# Redesigning a minibinder against a Staphylococcus aureus sortase domain protein

The target is a sortase domain-containing protein from Staphylococcus aureus.

Target sequence: MCIRDSHNTILYGHHVGDNTMFDVLEDYLKQSFYEKHKIIEFDNKYGKYQLQVFSAYKTTTKDNYIRTDFENDQDYQQFLDETKRKSVINSDVNVTVKDKIMTLSTCEDAYSETTKRIVVVAKIIKVS

Starting binder: DYQDRLKFRLGDIILYFVYEYDDDGKILYAVIQVFIEIKGNIYYVVDTDSLKEGIKKAEEAKKKLLQ

Every structure and binding effect described here is computed, not measured.

## Design 1

Is predicted binding to the target preserved when the starting binder takes I27N and A30L?

No, it is reduced. I27, in a loop, has no lasting target contact, and A30, on strand 3, only grazes target V16. The variant cannot be placed reliably on the target, so contacts offer no explanation. The starting binder remains the incumbent.

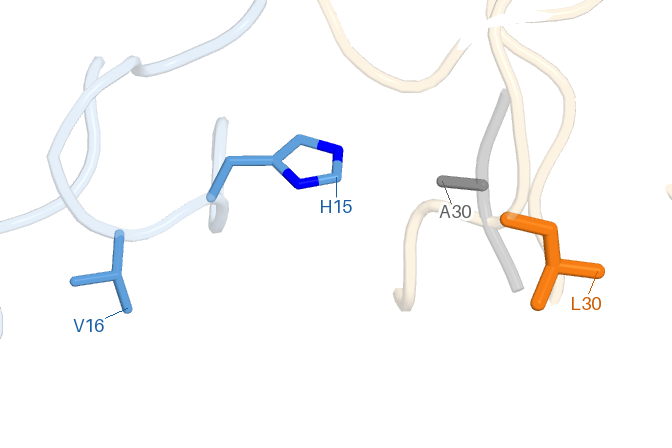
A30L beside target H15 and V16, with the old side chain gray, the new one orange and target residues blue. Each close-up shows one of several predicted models, with close polar atoms joined by dashes; only those that persist from model to model count as bonds in the text.

## Design 2

Are A30D and L51A a help, a hindrance, or neither for predicted binding?

A help. D30 rests against target M21. In helix 1, L51 lies on target D23 and V24; A51 keeps the V24 contact and moves its backbone hydrogen bond from target T20 to D23. Binder D49 and K52 gain backbone bonds to target M21 and D23, while binder R9 and S50 lose bonds to target H37 and D18. The smaller side chain may let the helix settle closer, though neither replacement is tested alone. Both carry forward.

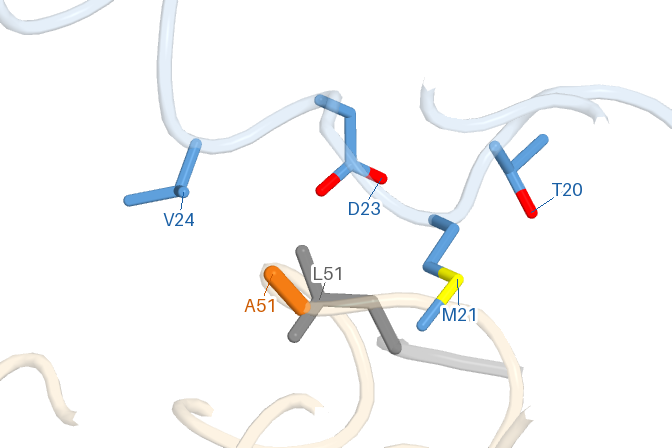
L51A with target T20, M21, D23 and V24.

## Design 3

In which direction does predicted binding move with F8W and F17P?

Sharply downward. In the incumbent, F8 on strand 1 touches target L25, Y28 and I40, and F17 on strand 2 covers target M21 and F22. The variant has no dependable pose. Proline lacks the backbone NH used in strand pairing and may disrupt the sheet; tryptophan may also be too bulky.

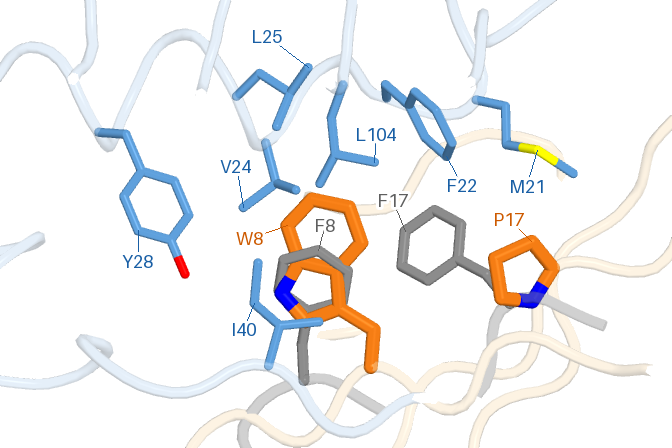
F8W and F17P with target M21, F22, V24, L25, Y28, I40 and L104.

## Design 4

Do S50D and A51L leave modelled binding better or worse than the incumbent's?

Worse. Loop residue S50 hydrogen-bonds to target D23, whereas D50 holds no contact, plausibly because two carboxylates repel. L51 lies against target D23 and V24, but the backbone bonds from binder positions 49, 51 and 52 disappear. That reverses gains from design 2, suggesting leucine holds this segment away.

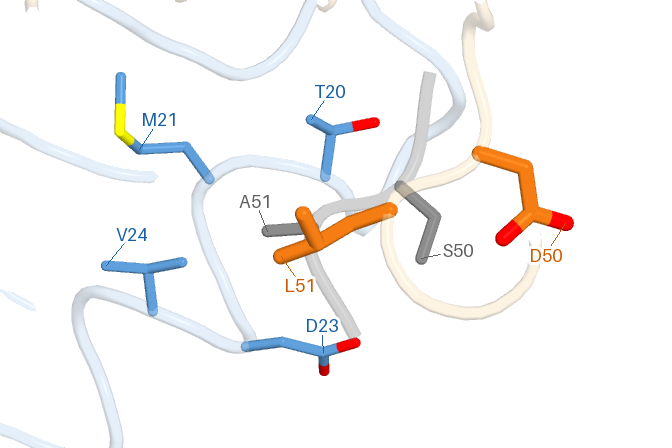
S50D and A51L with target T20, M21, D23 and V24.

## Design 5

Are Y2L and D4T expected to enhance or reduce affinity?

They are expected to reduce it. Both sit early in strand 1 and keep their partners: L2 touches target K45, and T4 touches target M1 and F42 and still bonds to the M1 backbone. Farther off, binder D49 loses its bond to target M21. The local contacts do not explain the decline.

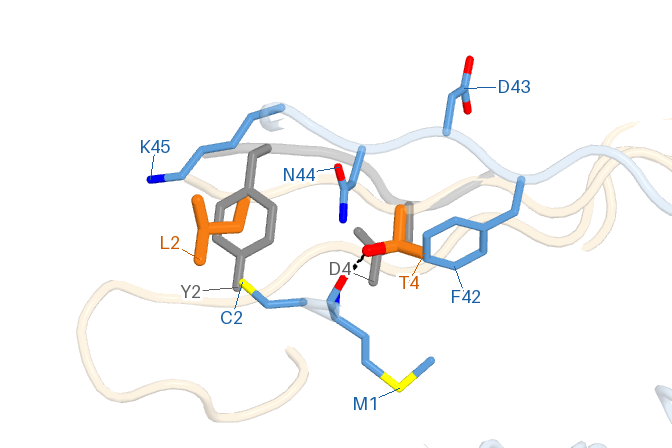
Y2L and D4T with target M1, C2, F42, D43, N44 and K45.

## Design 6

Does predicted binding hold up with R5K and L10F?

No, it falls. R5 on strand 1 binds target D43 through both a backbone hydrogen bond and a salt bridge. K5 keeps the charge but neither interaction. The pose shifts: binder K7 takes over target D43, binder Y2 and D4 lose their packing, and F10 trades leucine's contact with target F33 for I40. The strand appears to have slipped out of register.

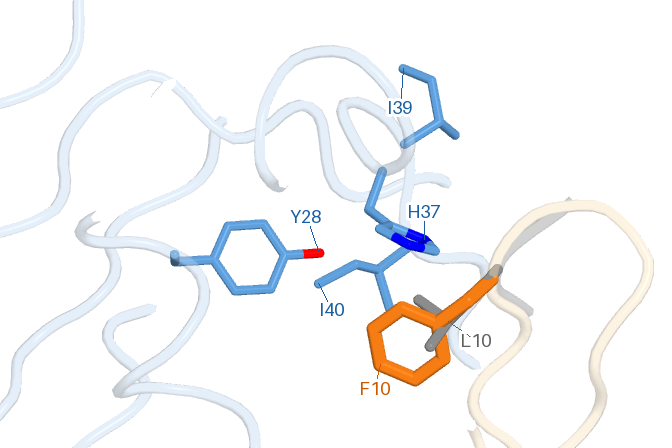
L10F with target Y28, H37, I39 and I40, the old binder overlaid on the new pose.

## Design 7

What is the verdict on R5Y and L6R for predicted binding: help, hindrance, or neither?

A hindrance. Y5 only brushes target D43 and N44. L6 nestles among target L11, F22, F42 and L104, but R6 retains just F42, probably because a charge suits that oily pocket poorly. Binder K7 again takes over target D43 in a shifted pose. Both designs lacking R5 slip this way, suggesting that arginine helps set the register.

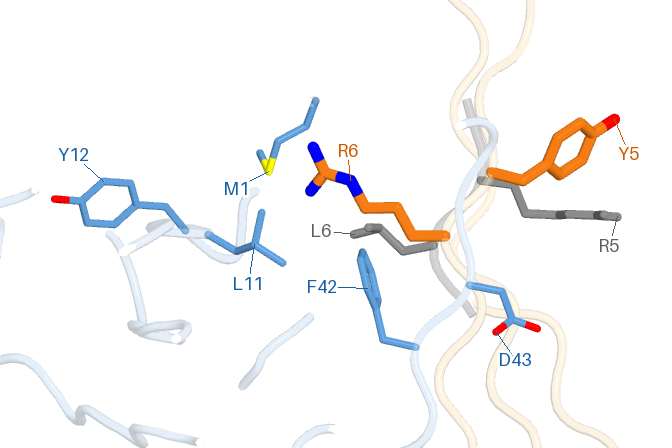
R5Y and L6R with target M1, L11, Y12, F42 and D43, the old binder overlaid on the new pose.

## Design 8

Which way does computed binding go with Y2K and Y19T?

Downward. Y2 leans on target K45; K2 does not, perhaps through charge repulsion. Y19 reaches from strand 2 to target L11 and M21 and hydrogen-bonds to the backbone of target Y12. The shorter T19 touches only target H14. Binder R5 also loses its backbone bond to target D43, and binder L6 its contact with target L11.

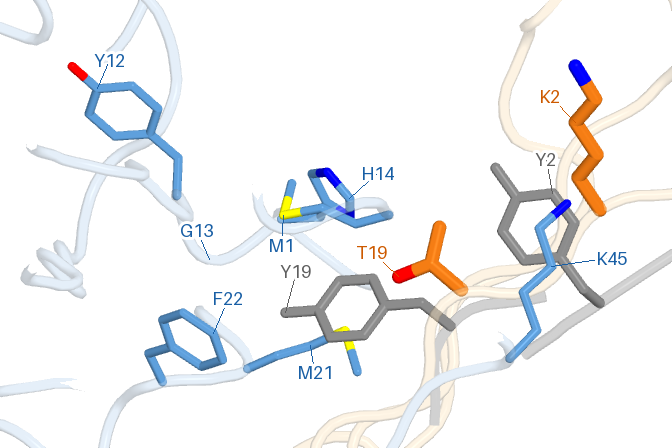
Y2K and Y19T with target M1, Y12, G13, H14, M21, F22 and K45.

## Design 9

With Y19Q and A51L, is the binder predicted to do better or worse than the incumbent?

Far worse. Q19 merely skims target Y12 and H14: glutamine can form hydrogen bonds, but here replaces neither tyrosine's bond nor its ring packing. As in design 4, L51 comes with the loss of backbone bonds to target M21 and D23. Two separate patches seem to weaken together.

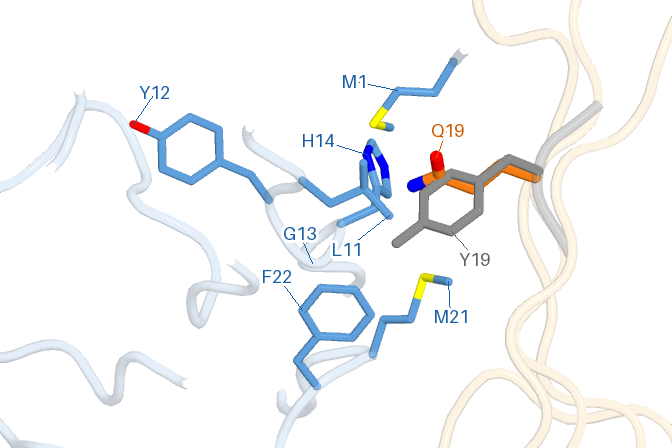
Y19Q with target M1, L11, Y12, G13, H14, M21 and F22.

## Design 10

Should F17W and S50R be expected to raise or lower affinity?

They are expected to lower it greatly. W17 keeps target M21 but swaps F22 for V24, and R50 loses serine's bond to target D23 despite its complementary charge. The pose shifts, and binder D49 lets go of target M21. Both positions may have little room for a larger side chain.

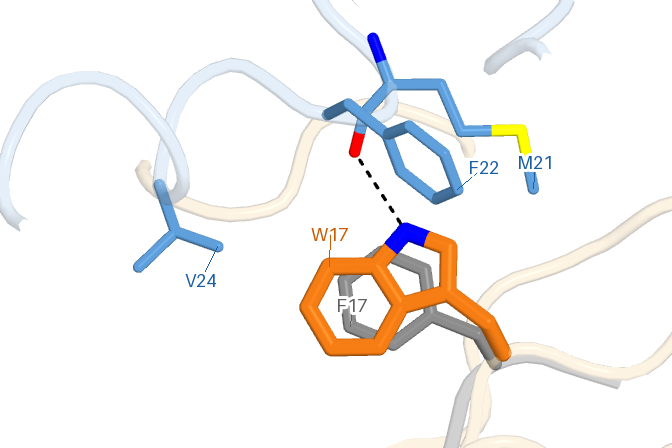
F17W with target M21, F22 and V24.

## Design 11

Is predicted binding preserved in the variant with R9I and K52Y?

Preserved and improved. Position 9, on strand 1, is marginal to the interface with either residue. In helix 1, K52 touches target D23 and forms a salt bridge with target E26. Y52 gives up that bridge but spreads over target D23, V24 and D27, adding hydrogen bonds to D27 and the D23 backbone. This broader contact plausibly outweighs the loss of binder D49's bond to target M21. The pair becomes part of the incumbent.

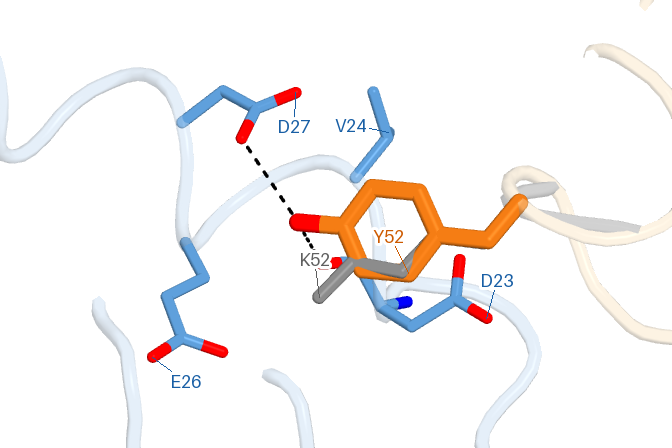
K52Y with target D23, V24, E26 and D27.

## Design 12

Do Y2F and L6F help predicted binding, hinder it, or neither?

They hinder it greatly. F2 still touches target K45. F6 leaves target F22 and reaches target L51 and M102, while binder Y19 loses its hydrogen bond to target Y12, and binder S50 and A51 lose theirs to target D23. The ring may fill the pocket at the cost of displacing the rest of the binder.

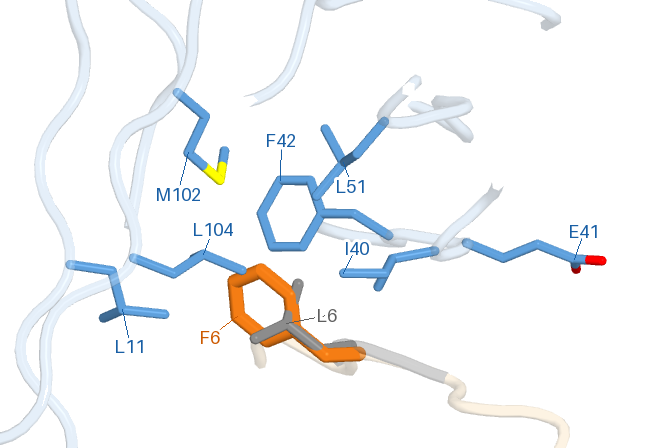
L6F with target L11, I40, E41, F42, L51, M102 and L104.

## Design 13

What direction does predicted binding take with I32M and A51D?

Downward. I32 on strand 3 presses on target M21, which M32 scarcely reaches. D51 hydrogen-bonds along the target backbone at T20, F22, D23 and V24, yet binder S50's bond to target D23 and binder R5's salt bridge to target D43 vanish. The new bonds may not repay those losses, or the cost of tucking a charge near target D23.

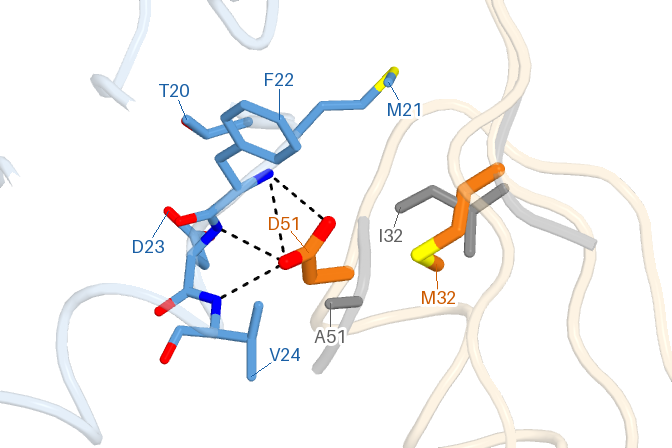
I32M and A51D with target T20, M21, F22, D23 and V24.

## Design 14

Is modelled binding better or worse than the incumbent's after Y21N and Y52L?

Worse. Position 21 on strand 2 only grazes target M1 either way. L52 keeps its backbone bond and packing with target D23, but loses the contacts with target V24 and D27 and tyrosine's side-chain hydrogen bonds. Binder D49 regains target M21, apparently without compensating. This supports a role for Y52 in design 11, without isolating it.

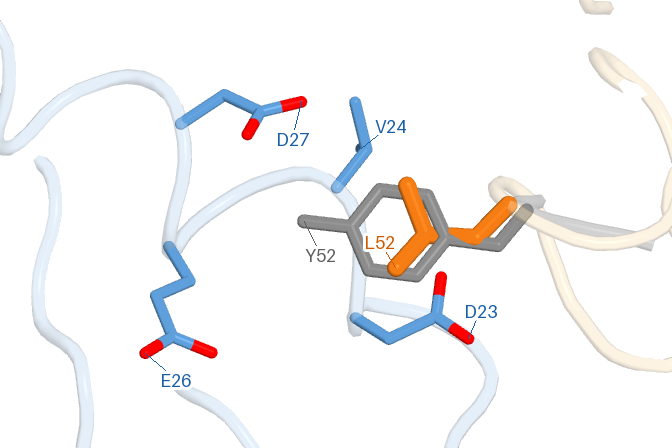
Y52L with target D23, V24, E26 and D27.

## Design 15

Are Y2K and Y19S expected to be affinity-enhancing or affinity-reducing?

They are expected to be strongly reducing. K2 again disengages from target K45, and S19 loses both target L11 and the bond to target Y12. Serine has a hydroxyl, as tyrosine does, but presumably cannot carry it far enough. Threonine and glutamine also fail to make that bond, which suggests the ring's reach and shape matter.

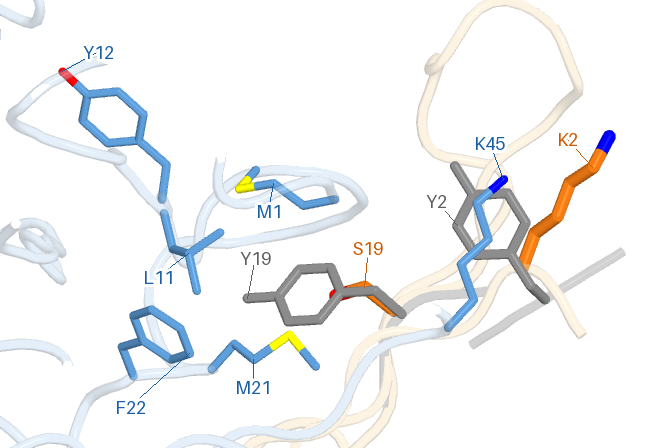
Y2K and Y19S with target M1, L11, Y12, M21, F22 and K45.

## Design 16

Does the binder keep its predicted binding with I9R and S50N?

No, it drops steeply. R9 remains peripheral, just brushing target H37. S50 touches target N19 and bonds to target D23; N50 hardly meets N19 and loses D23. Binder A51 and Y52 lose their backbone bonds to target D23 too. As with aspartate and arginine, a residue larger than serine seems to unsettle this loop, though reverting position 9 may contribute.

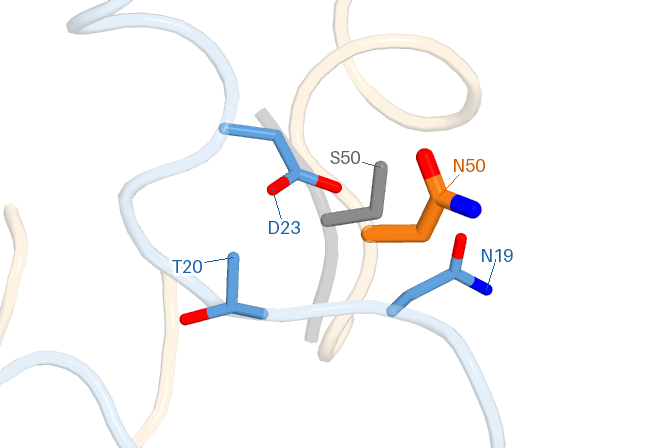
S50N with target N19, T20 and D23.

## Design 17

For predicted binding, are F8M and I27L a help, a hindrance, or neither?

A help. M8 keeps target I40 and exchanges target L25 and Y28 for V24; its flexible chain may fit this nonpolar patch more easily than a ring. L27 reaches target H15, where I27 has no stable contact. Binder D49 recovers its bond to target M21, while binder D30 loses packing on target H14. The credit cannot be divided, and both replacements carry forward.

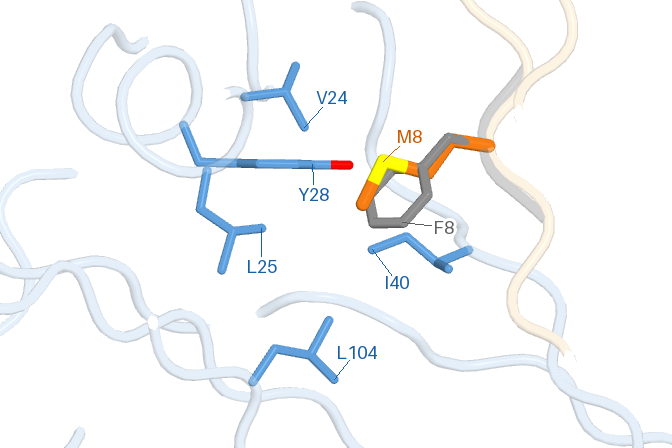
F8M with target V24, L25, Y28, I40 and L104.

## Design 18

In which direction, if any, do Q3E and G25D move predicted binding?

There is no real change. On strand 1, E3 skims target D43, N44 and K45 just as Q3 does, and loop residue D25 only brushes target K45. A few contacts appear elsewhere, while binder L27 loses target H15. Both charges probably stay too exposed to matter, and the incumbent stands.

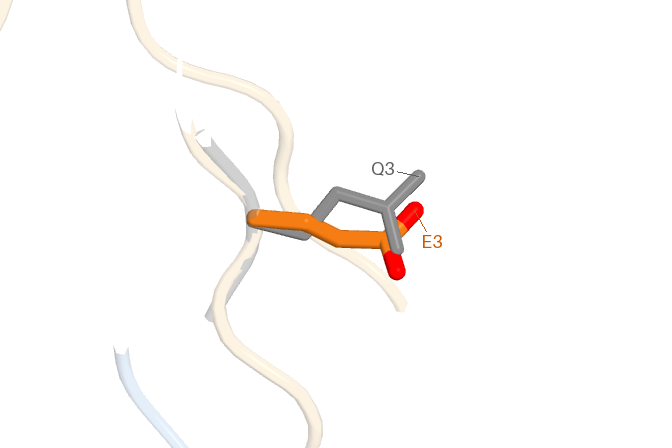
Q3E, with no target residue close enough to be drawn.

## The resulting binder

The best binder is design 17, carrying F8M, R9I, I27L, A30D, L51A and K52Y. It is predicted to bind far better than the starting binder, with a confidently modelled interface.

Final sequence: DYQDRLKMILGDIILYFVYEYDDDGKLLYDVIQVFIEIKGNIYYVVDTDSAYEGIKKAEEAKKKLLQ

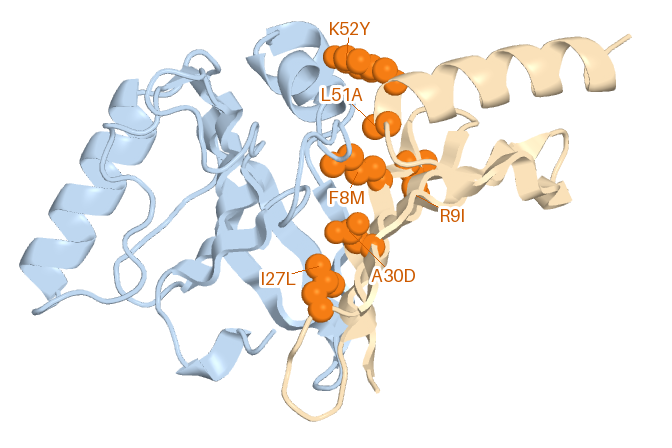
The final complex, with the target pale blue, the binder pale orange and side chains that differ from the start as orange spheres.

## What this target wants

The predictions favor a binder strand paired with target E41 and D43 through the backbones of K7 and R5, with arginine supplying a salt bridge. Along it, they favor tyrosine at binder position 2 against target K45, leucine at 6 in the pocket of target L11, F22, I40, F42 and L104, and nonpolar M8 and L10 against target V24, I40 and F33.

On the neighboring strands, binder F17, D30 and I32 surround target M21, while Y19 combines ring packing with a bond to the target Y12 backbone. Near target D23, the favored arrangement is a small serine at binder position 50, alanine at 51 and a tyrosine at 52 that extends to target D27.

Since replacements are tested in pairs, single-position preferences remain inferences. The predictions argue against replacing binder R5 or Y19, placing lysine at 2, a charge or ring at 6, or proline at 17, and enlarging positions 17, 50 or 51. Extra contacts appear worthwhile mainly when the strand pairing and the hydrogen bonds to target Y12 and D23 survive.